# Nanobody design against a CHC2-type zinc finger protein

The target is a CHC2-type zinc finger domain-containing protein from a Planctomycetota bacterium, possibly just one domain of it.

Target sequence: MPGVDFDLLRSEITMQQVLDEIGFRATHRDGDQLRGPCQVHGSTSPHSRACSVNLREGRYYCHKCKSHGNQLELYAAVKNTTVYQAAVDLCHALGRDVPWITRW

Starting nanobody: EVQLVESGGGLVQPGGSLRLSCAASGGAISDYVMGWFRQAPGKEREFVAAILVVLGKTAYADSVKGRFTISADNSKNTAYLQMNSLKPEDTAVYYCAKRDYRGNVDWGQGTLVTVSS

In silico complex, binder last:
Amino acid sequence: MPGVDFDLLRSEITMQQVLDEIGFRATHRDGDQLRGPCQVHGSTSPHSRACSVNLREGRYYCHKCKSHGNQLELYAAVKNTTVYQAAVDLCHALGRDVPWITRW
Amino acid sequence: EVQLVESGGGLVQPGGSLRLSCAASGGAISDYVMGWFRQAPGKEREFVAAILVVLGKTAYADSVKGRFTISADNSKNTAYLQMNSLKPEDTAVYYCAKRDYRGNVDWGQGTLVTVSS
Repeated sequence: MPGVDFDLLRSEITMQQVLDEIGFRATHRDGDQLRGPCQVHGSTSPHSRACSVNLREGRYYCHKCKSHGNQLELYAAVKNTTVYQAAVDLCHALGRDVPWITRW
Repeated sequence: EVQLVESGGGLVQPGGSLRLSCAASGGAISDYVMGWFRQAPGKEREFVAAILVVLGKTAYADSVKGRFTISADNSKNTAYLQMNSLKPEDTAVYYCAKRDYRGNVDWGQGTLVTVSS
């Protein structure tokens, strides 16, 4: 069965790496908790705090458009693509092998 | 809710060919792995073929390699199974399935393929 090892990929690609790839700029930081403009719906203000990101847990939530999830889902939402395609694209952008699996 | 409707089953002679179709509605097949399984009378459902649609990666059961080909057409939101060189052992109800990246699986209702003289 063709597929991608998403558990492995989530453990090896960090939220910070994804934030760098999409150009997220935190406007506020408290430890591992970041706030800043949302890249999913496209915040109009560079001072926006609409998107909340937790670096330790690898999760995001936009208080305006309600988009949320892990770092792979964030990349997929920003790029408007499937999670499968996002995983491949992220691996390529970071110079890493795609962790293919063959089980259903 | 994504629904899967199989078609193309029927009676065919050994050595013949059939093409099964699995039309999806309620969601784009490019978001999924599309698969075909089969169940002969008195046997467990077994894997036949799968395609990770957005990337075109395929896998086949050893029993069908070289004879069956899975494909997908995004414009028709349909997956296909081309079955060539059919044998009586291929007689079964064929089920289409889809699997998302989280592992959730949905099944079609099945289409009967009978390979007999």

Numbering is sequential along each chain, not an antibody scheme. The starting site combines the target's helical residues F6, E73, V83, Y84 and V88 with its loop residues M1, P2, W100 and W104. Every structure and outcome here is a computer model's assessment, not a measurement. Each mutant is built from and compared with the incumbent, the best binder so far.

## 1. T58L, Y101K, V105L

Q: What happens with T58L in CDR2 and Y101K and V105L in CDR3?

A: The mutant ranks far worse and cannot be placed reliably. Binder Y101 lies against target F6, V83 and Y84 and hydrogen-bonds to target E73. Lysine probably suits that largely nonpolar patch poorly, though the other substitutions may contribute.

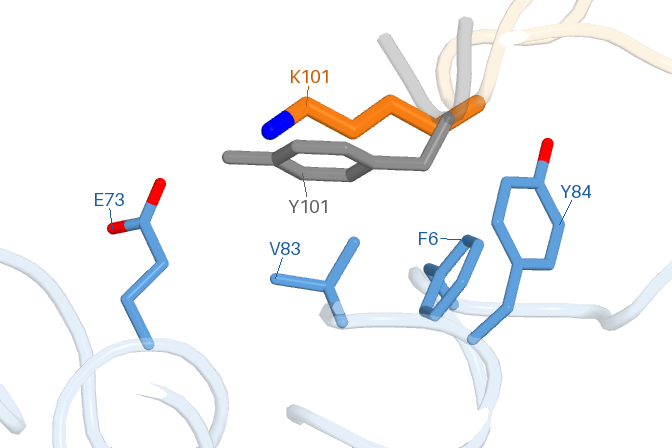
Y101K near target F6, E73, V83 and Y84, with the old side chain gray, the new orange and the target blue. The close-ups each come from a single predicted structure, whose polar contacts are dashed; a bond that most other predictions lack is treated as absent in the text.

## 2. Y101W

Q: How does Y101W fare at the same position?

A: It ranks better and becomes the incumbent. Tryptophan trades the hydrogen bond for packing against target E73 and keeps target F6, V83 and Y84, perhaps covering them more fully. The binder also shifts, bringing its framework residues F37 and F47 onto target M1 and P2.

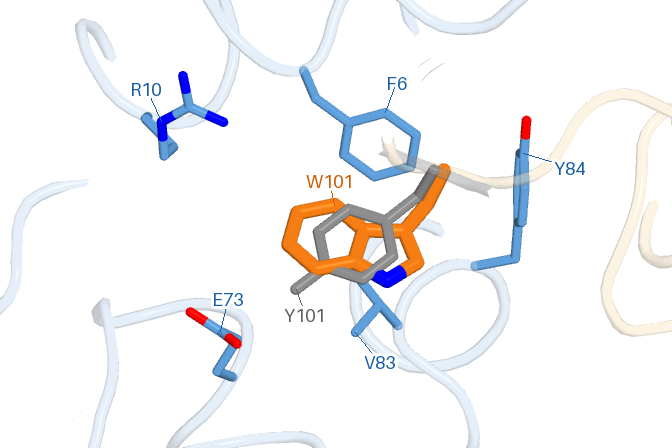
Y101W among target F6, R10, E73, V83 and Y84.

## 3. D31G, K57D, A59Y

Q: What about D31G in CDR1 with K57D and A59Y in CDR2?

A: The predicted effect is strongly negative, and no dependable pose emerges. All three original residues touch the target, D31 at target T82 and the others around target W100, so blame cannot be assigned.

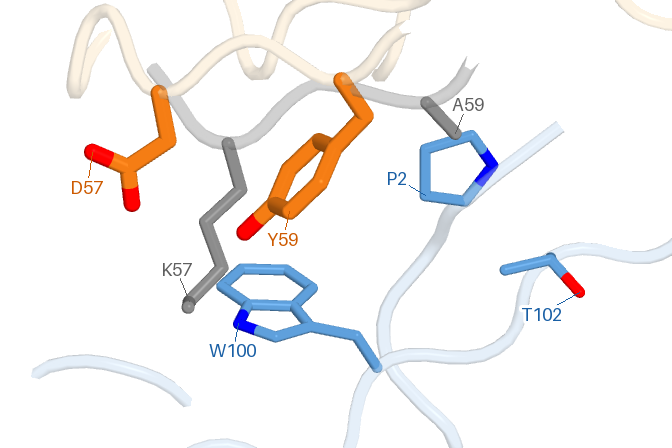
A59Y and K57D beside target P2, W100 and T102.

## 4. A59T

Q: What does A59T do by itself?

A: It is predicted to be damaging. Alanine rests against target P2, W100 and T102, whereas threonine holds no lasting contact. A branched, polar side chain may fit this surface badly.

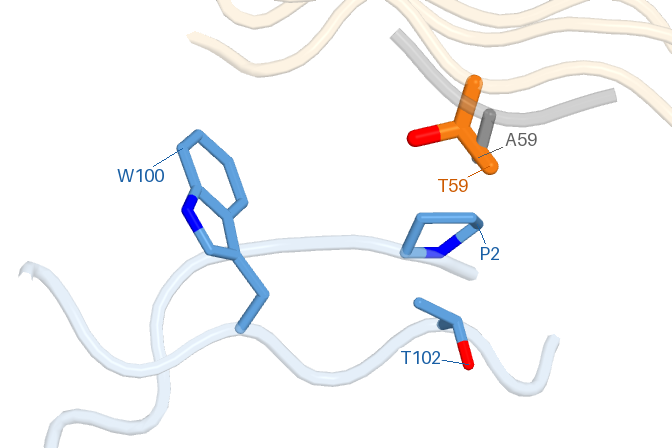
A59T with target P2, W100 and T102.

## 5. D100N

Q: How does removing a CDR3 charge with D100N affect the design?

A: The substitution is predicted to be tolerated, ranking about level, and is not kept. Either side chain only grazes target Y84, suggesting that this charge matters little.

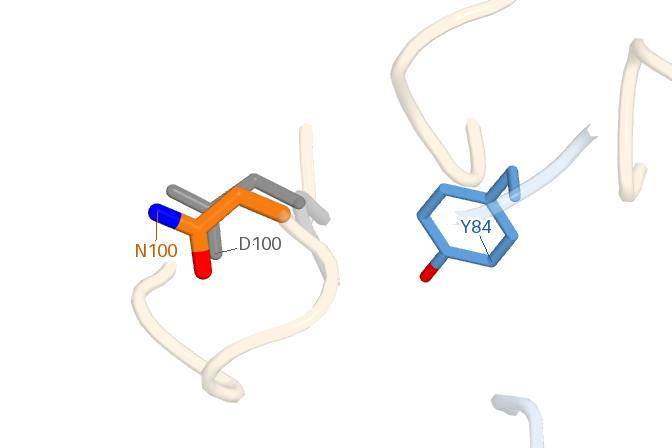
D100N near target Y84.

## 6. Y32L, T58M

Q: Where does Y32L in CDR1 plus T58M in CDR2 rank?

A: The pair ranks worse. Binder position 58 loses its backbone hydrogen bond to target W100, and position 32 its faint contact with target Y84. Methionine retains the backbone groups, so the lost bond may reflect the accompanying shift in pose.

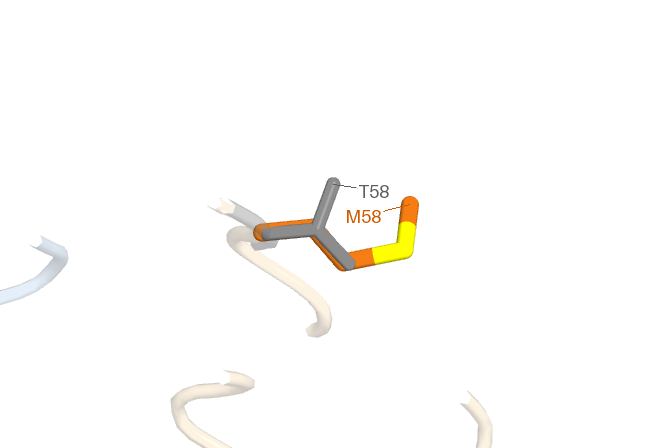
T58M, with the old binder overlaid on the new pose and no target residue close enough to draw.

## 7. L55V

Q: What follows from shortening a CDR2 side chain with L55V?

A: The complex is predicted to be destabilized. Valine keeps target V88 but exchanges target V98 for W100, and binder T58 loses its backbone hydrogen bond. Leucine's longer reach may seat the loop better.

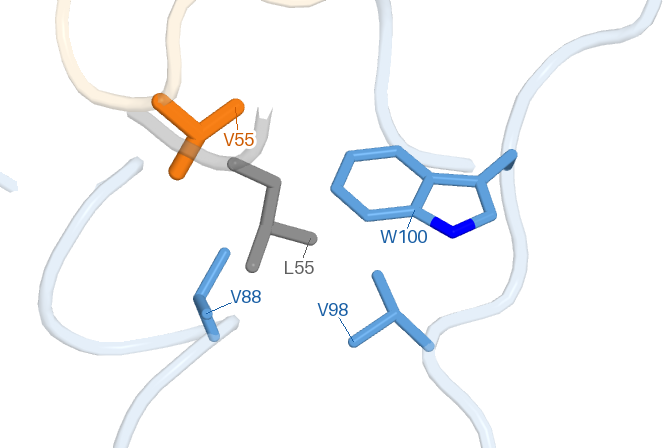
L55V with target V88, V98 and W100.

## 8. S30R, D31S, A59W

Q: How do S30R and D31S in CDR1 combine with A59W in CDR2?

A: They are predicted to be advantageous, and all three carry forward. Binder W59 lies across target P2, G3 and W100, while binder R30 and S31 merely brush the target. A broad ring plausibly suits proline and tryptophan neighbours, but its contribution is not isolated.

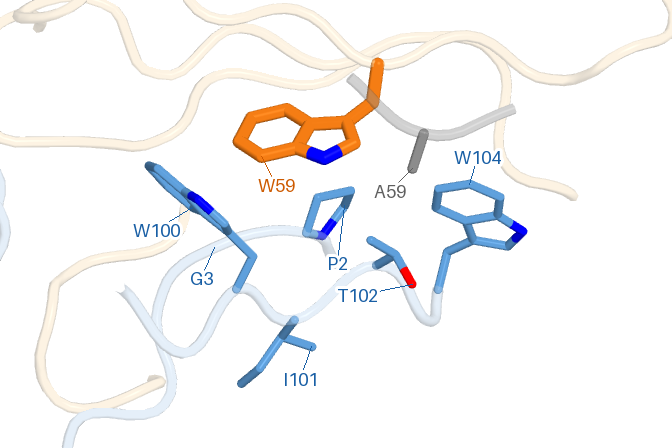
A59W beside target P2, G3, W100 and T102.

## 9. R30A, V33L, G35I

Q: What is the effect of R30A, V33L and G35I, all in CDR1?

A: The design ranks far worse, with no credible placement. Binder V33 sits against target M1 and Y84, and binder G35 skims target M1. Enlarging both might disturb the fit, but the cause is unresolved.

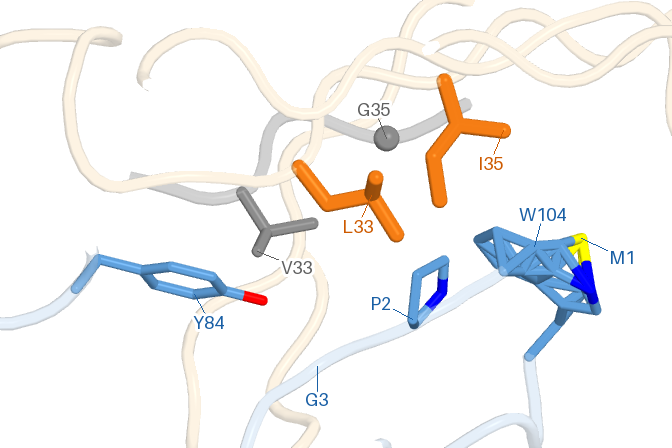
V33L and G35I near target M1, P2, G3 and Y84.

## 10. S31Y, Y32D

Q: And S31Y with Y32D, in the same loop?

A: This pair is predicted to be very damaging. Binder Y31 gains packing against target T82, position 32 stays marginal, and binder V54 loses target Q85. These modest changes hardly explain so large a drop.

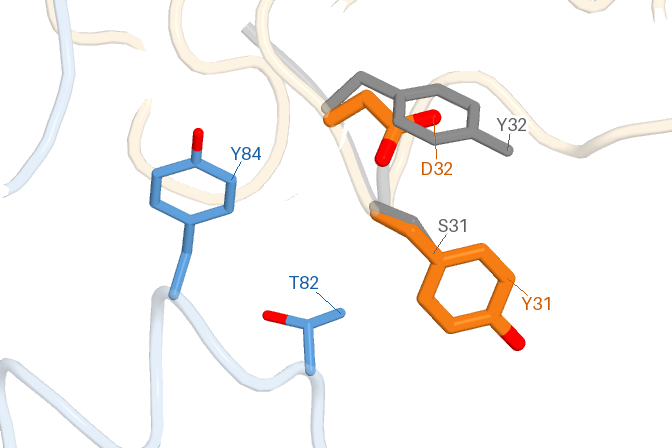
S31Y and Y32D near target T82 and Y84.

## 11. G35Y

Q: What happens when G35Y adds a ring to CDR1?

A: The mutant ranks far worse. Glycine makes only glancing contact with target M1, and the tyrosine version yields no trustworthy pose from which to read a cause.

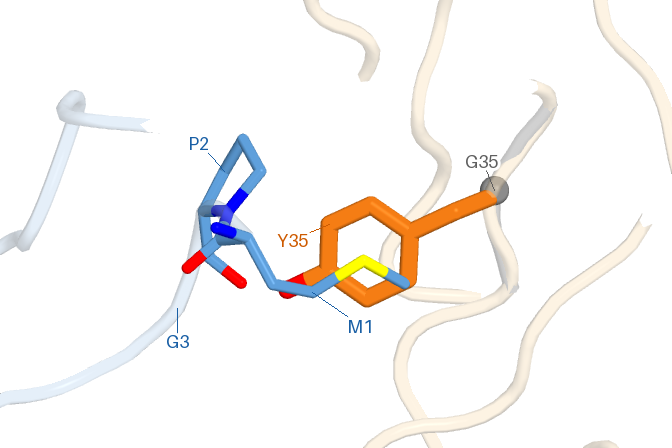
G35Y overlaid on the earlier pose, near target M1, P2 and G3.

## 12. L55P

Q: How does CDR2 respond to L55P?

A: The predicted effect is negative. Contact moves from target V88 to the more polar target Q85. As with valine, a shorter side chain seems a poor substitute, and proline also constrains the backbone.

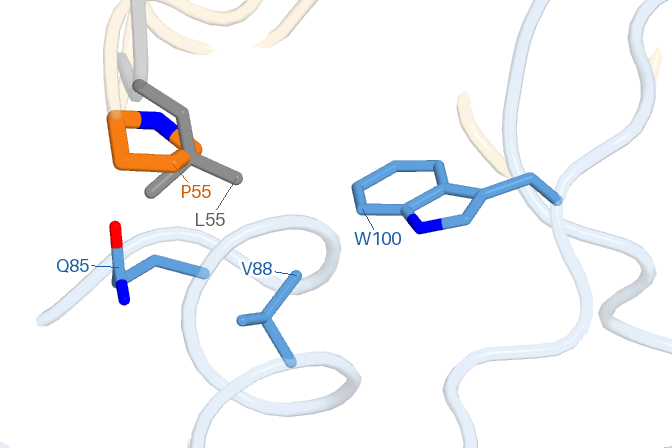
L55P with target Q85, V88 and W100.

## 13. S31N, W59A, W101Y

Q: What if S31N accompanies the reversions W59A and W101Y?

A: The result ranks far worse. Binder Y101 regains its hydrogen bond to target E73, but position 59 gives up target P2, G3 and W100 for M1. The pose moves, and binder F37 and F47 lose contacts. The tryptophans may jointly support the incumbent's orientation.

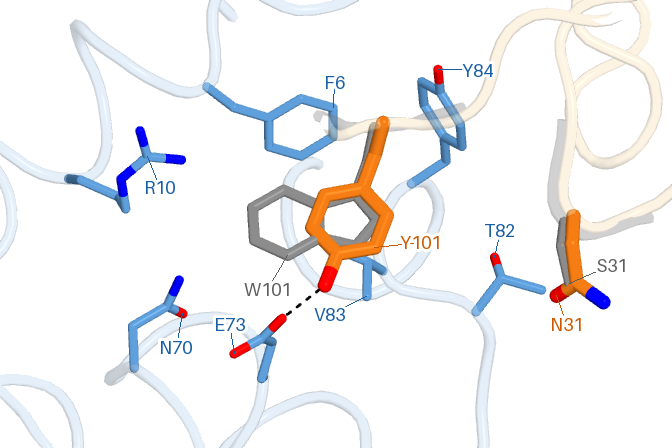
W101Y and S31N with target F6, E73, T82, V83 and Y84.

## 14. V33M, R99W

Q: How do V33M in CDR1 and R99W in CDR3 perform?

A: They are predicted to destabilize the complex severely, leaving its arrangement uncertain. Both original residues touch target M1, and binder R99 hydrogen-bonds to its backbone. Bulkier replacements may disrupt that fit.

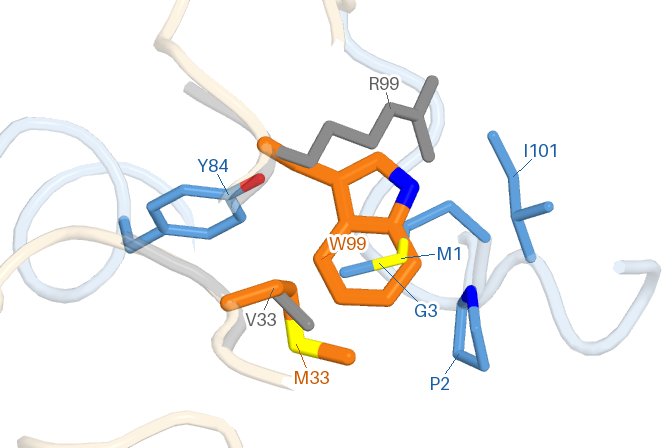
R99W and V33M overlaid on the earlier pose, near target M1, P2 and Y84.

## 15. L52Y, A97D

Q: What comes of L52Y in CDR2 with A97D in CDR3?

A: The mutant ranks far worse and finds no convincing pose. Binder L52 nestles against target Y84 and W100, while binder A97 is peripheral. Crowding by tyrosine or a poorly solvated aspartate could be responsible.

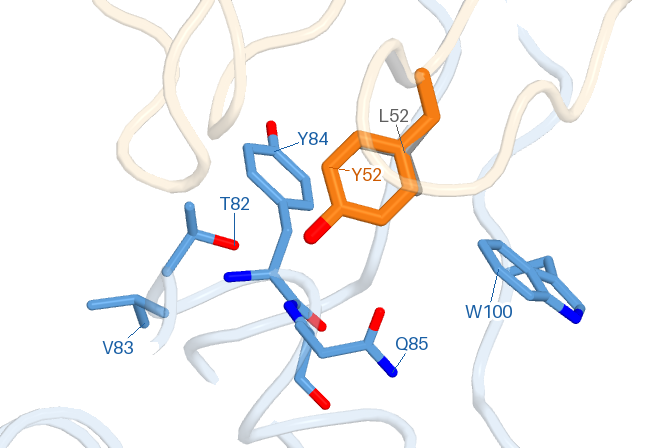
L52Y overlaid on the earlier pose, near target Y84, Q85 and W100.

## 16. G35P

Q: Where does G35P leave the design?

A: It ranks far worse, without a reliable pose. Glycine has little contact with target M1 to lose, so proline may instead strain the binder's own backbone.

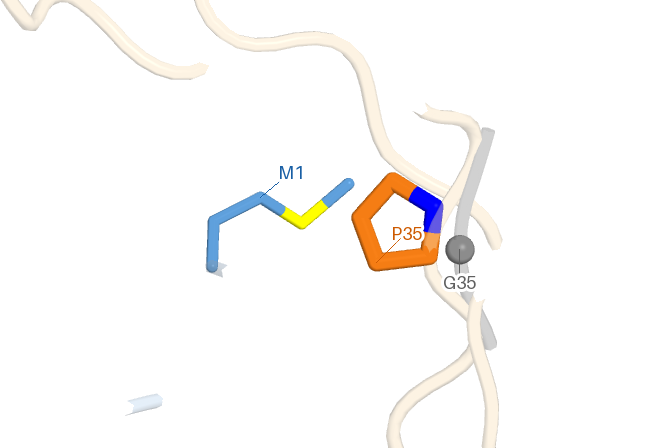
G35P overlaid on the earlier pose, beside target M1.

## 17. G35Y, V105Q

Q: What does G35Y do alongside V105Q in CDR3?

A: The pair is predicted to stabilize the complex and enters the incumbent. Binder Y35 contacts target M1 and P2 and hydrogen-bonds to the latter's backbone. Binder Q105 reaches target M1, where valine had no consistent partner. Only V105Q separates this from mutant 11, suggesting that tyrosine needs glutamine's support; V105Q alone is untested.

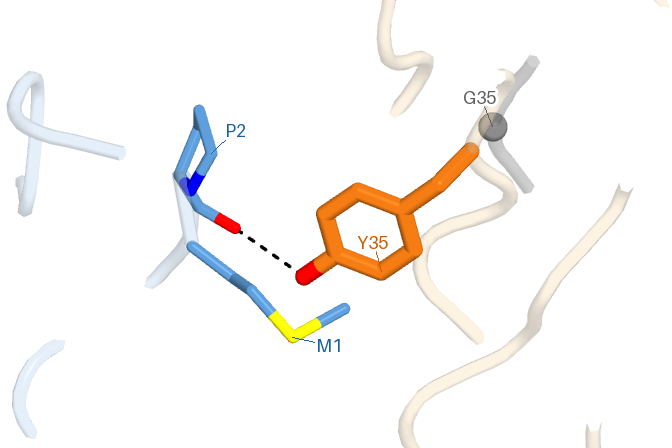
G35Y beside target M1 and P2.

## 18. S31R, D100W, R102Y

Q: How about S31R in CDR1 with D100W and R102Y in CDR3?

A: The predicted effect is sharply negative, and the placement becomes uncertain. Binder R102's salt bridge to target E73 is removed, a plausible cost, though added bulk at two marginal positions may also matter.

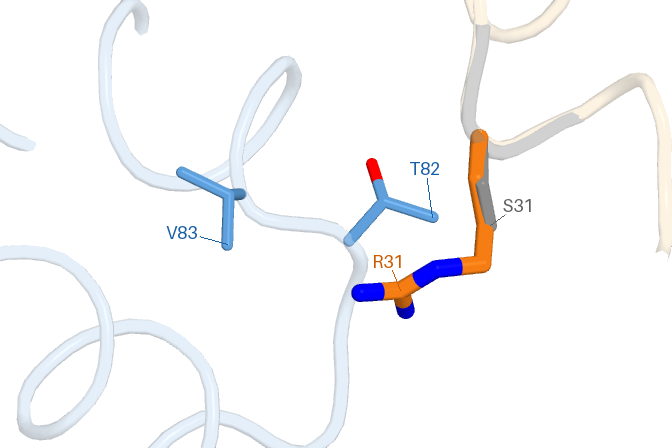
S31R overlaid on the earlier pose, near target T82 and V83.

## 19. Y35G, K57I, R102Y

Q: What results from Y35G, K57I and R102Y, one in each CDR?

A: The combination ranks far worse. Binder position 35 loses target P2, and position 102 exchanges its salt bridge with target E73 for a hydrogen bond. Binder I57 still contacts target W100, so the other two substitutions seem likelier causes.

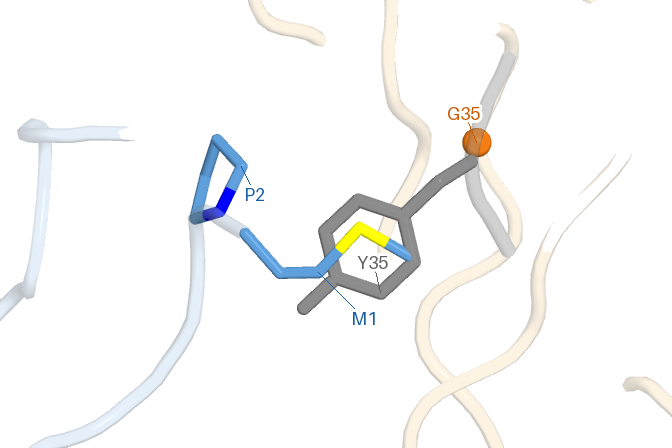
Y35G near target M1 and P2.

## What the predictions favor

The best design is mutant 17, which ranks far better than the start and has a confidently predicted interface. It carries S30R, D31S, G35Y, A59W, Y101W and V105Q.

Final sequence: EVQLVESGGGLVQPGGSLRLSCAASGGAIRSYVMYWFRQAPGKEREFVAAILVVLGKTWYADSVKGRFTISADNSKNTAYLQMNSLKPEDTAVYYCAKRDWRGNQDWGQGTLVTVSS

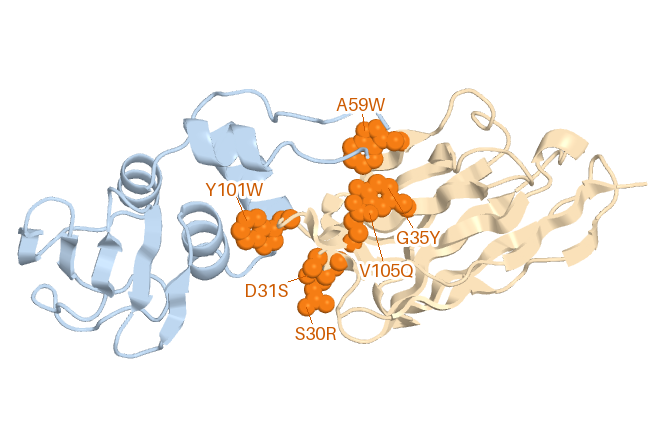
The final complex, with the target pale blue, the binder pale orange and side chains that differ from the start as orange spheres.

Against the target's helices, the predictions favor a large aromatic at binder position 101, with tryptophan preferred to tyrosine, and a positive R102 paired with target E73. Binder V33, L52 and L55 supply aliphatic packing around target Y84 and V88.

Against the target's loops, they favor designs with a broad ring at binder position 59, over target P2, G3 and W100, and with Y35 and Q105 together around target M1 and P2. The binder's F37 and F47 complete this aromatic surface.

They disfavor shortening binder L55, threonine at 59, proline at 35, and tyrosine at 35 without Q105. Enlarging binder V33 or L52, or replacing R99 or R102, also looks risky, although those substitutions appear only in combinations.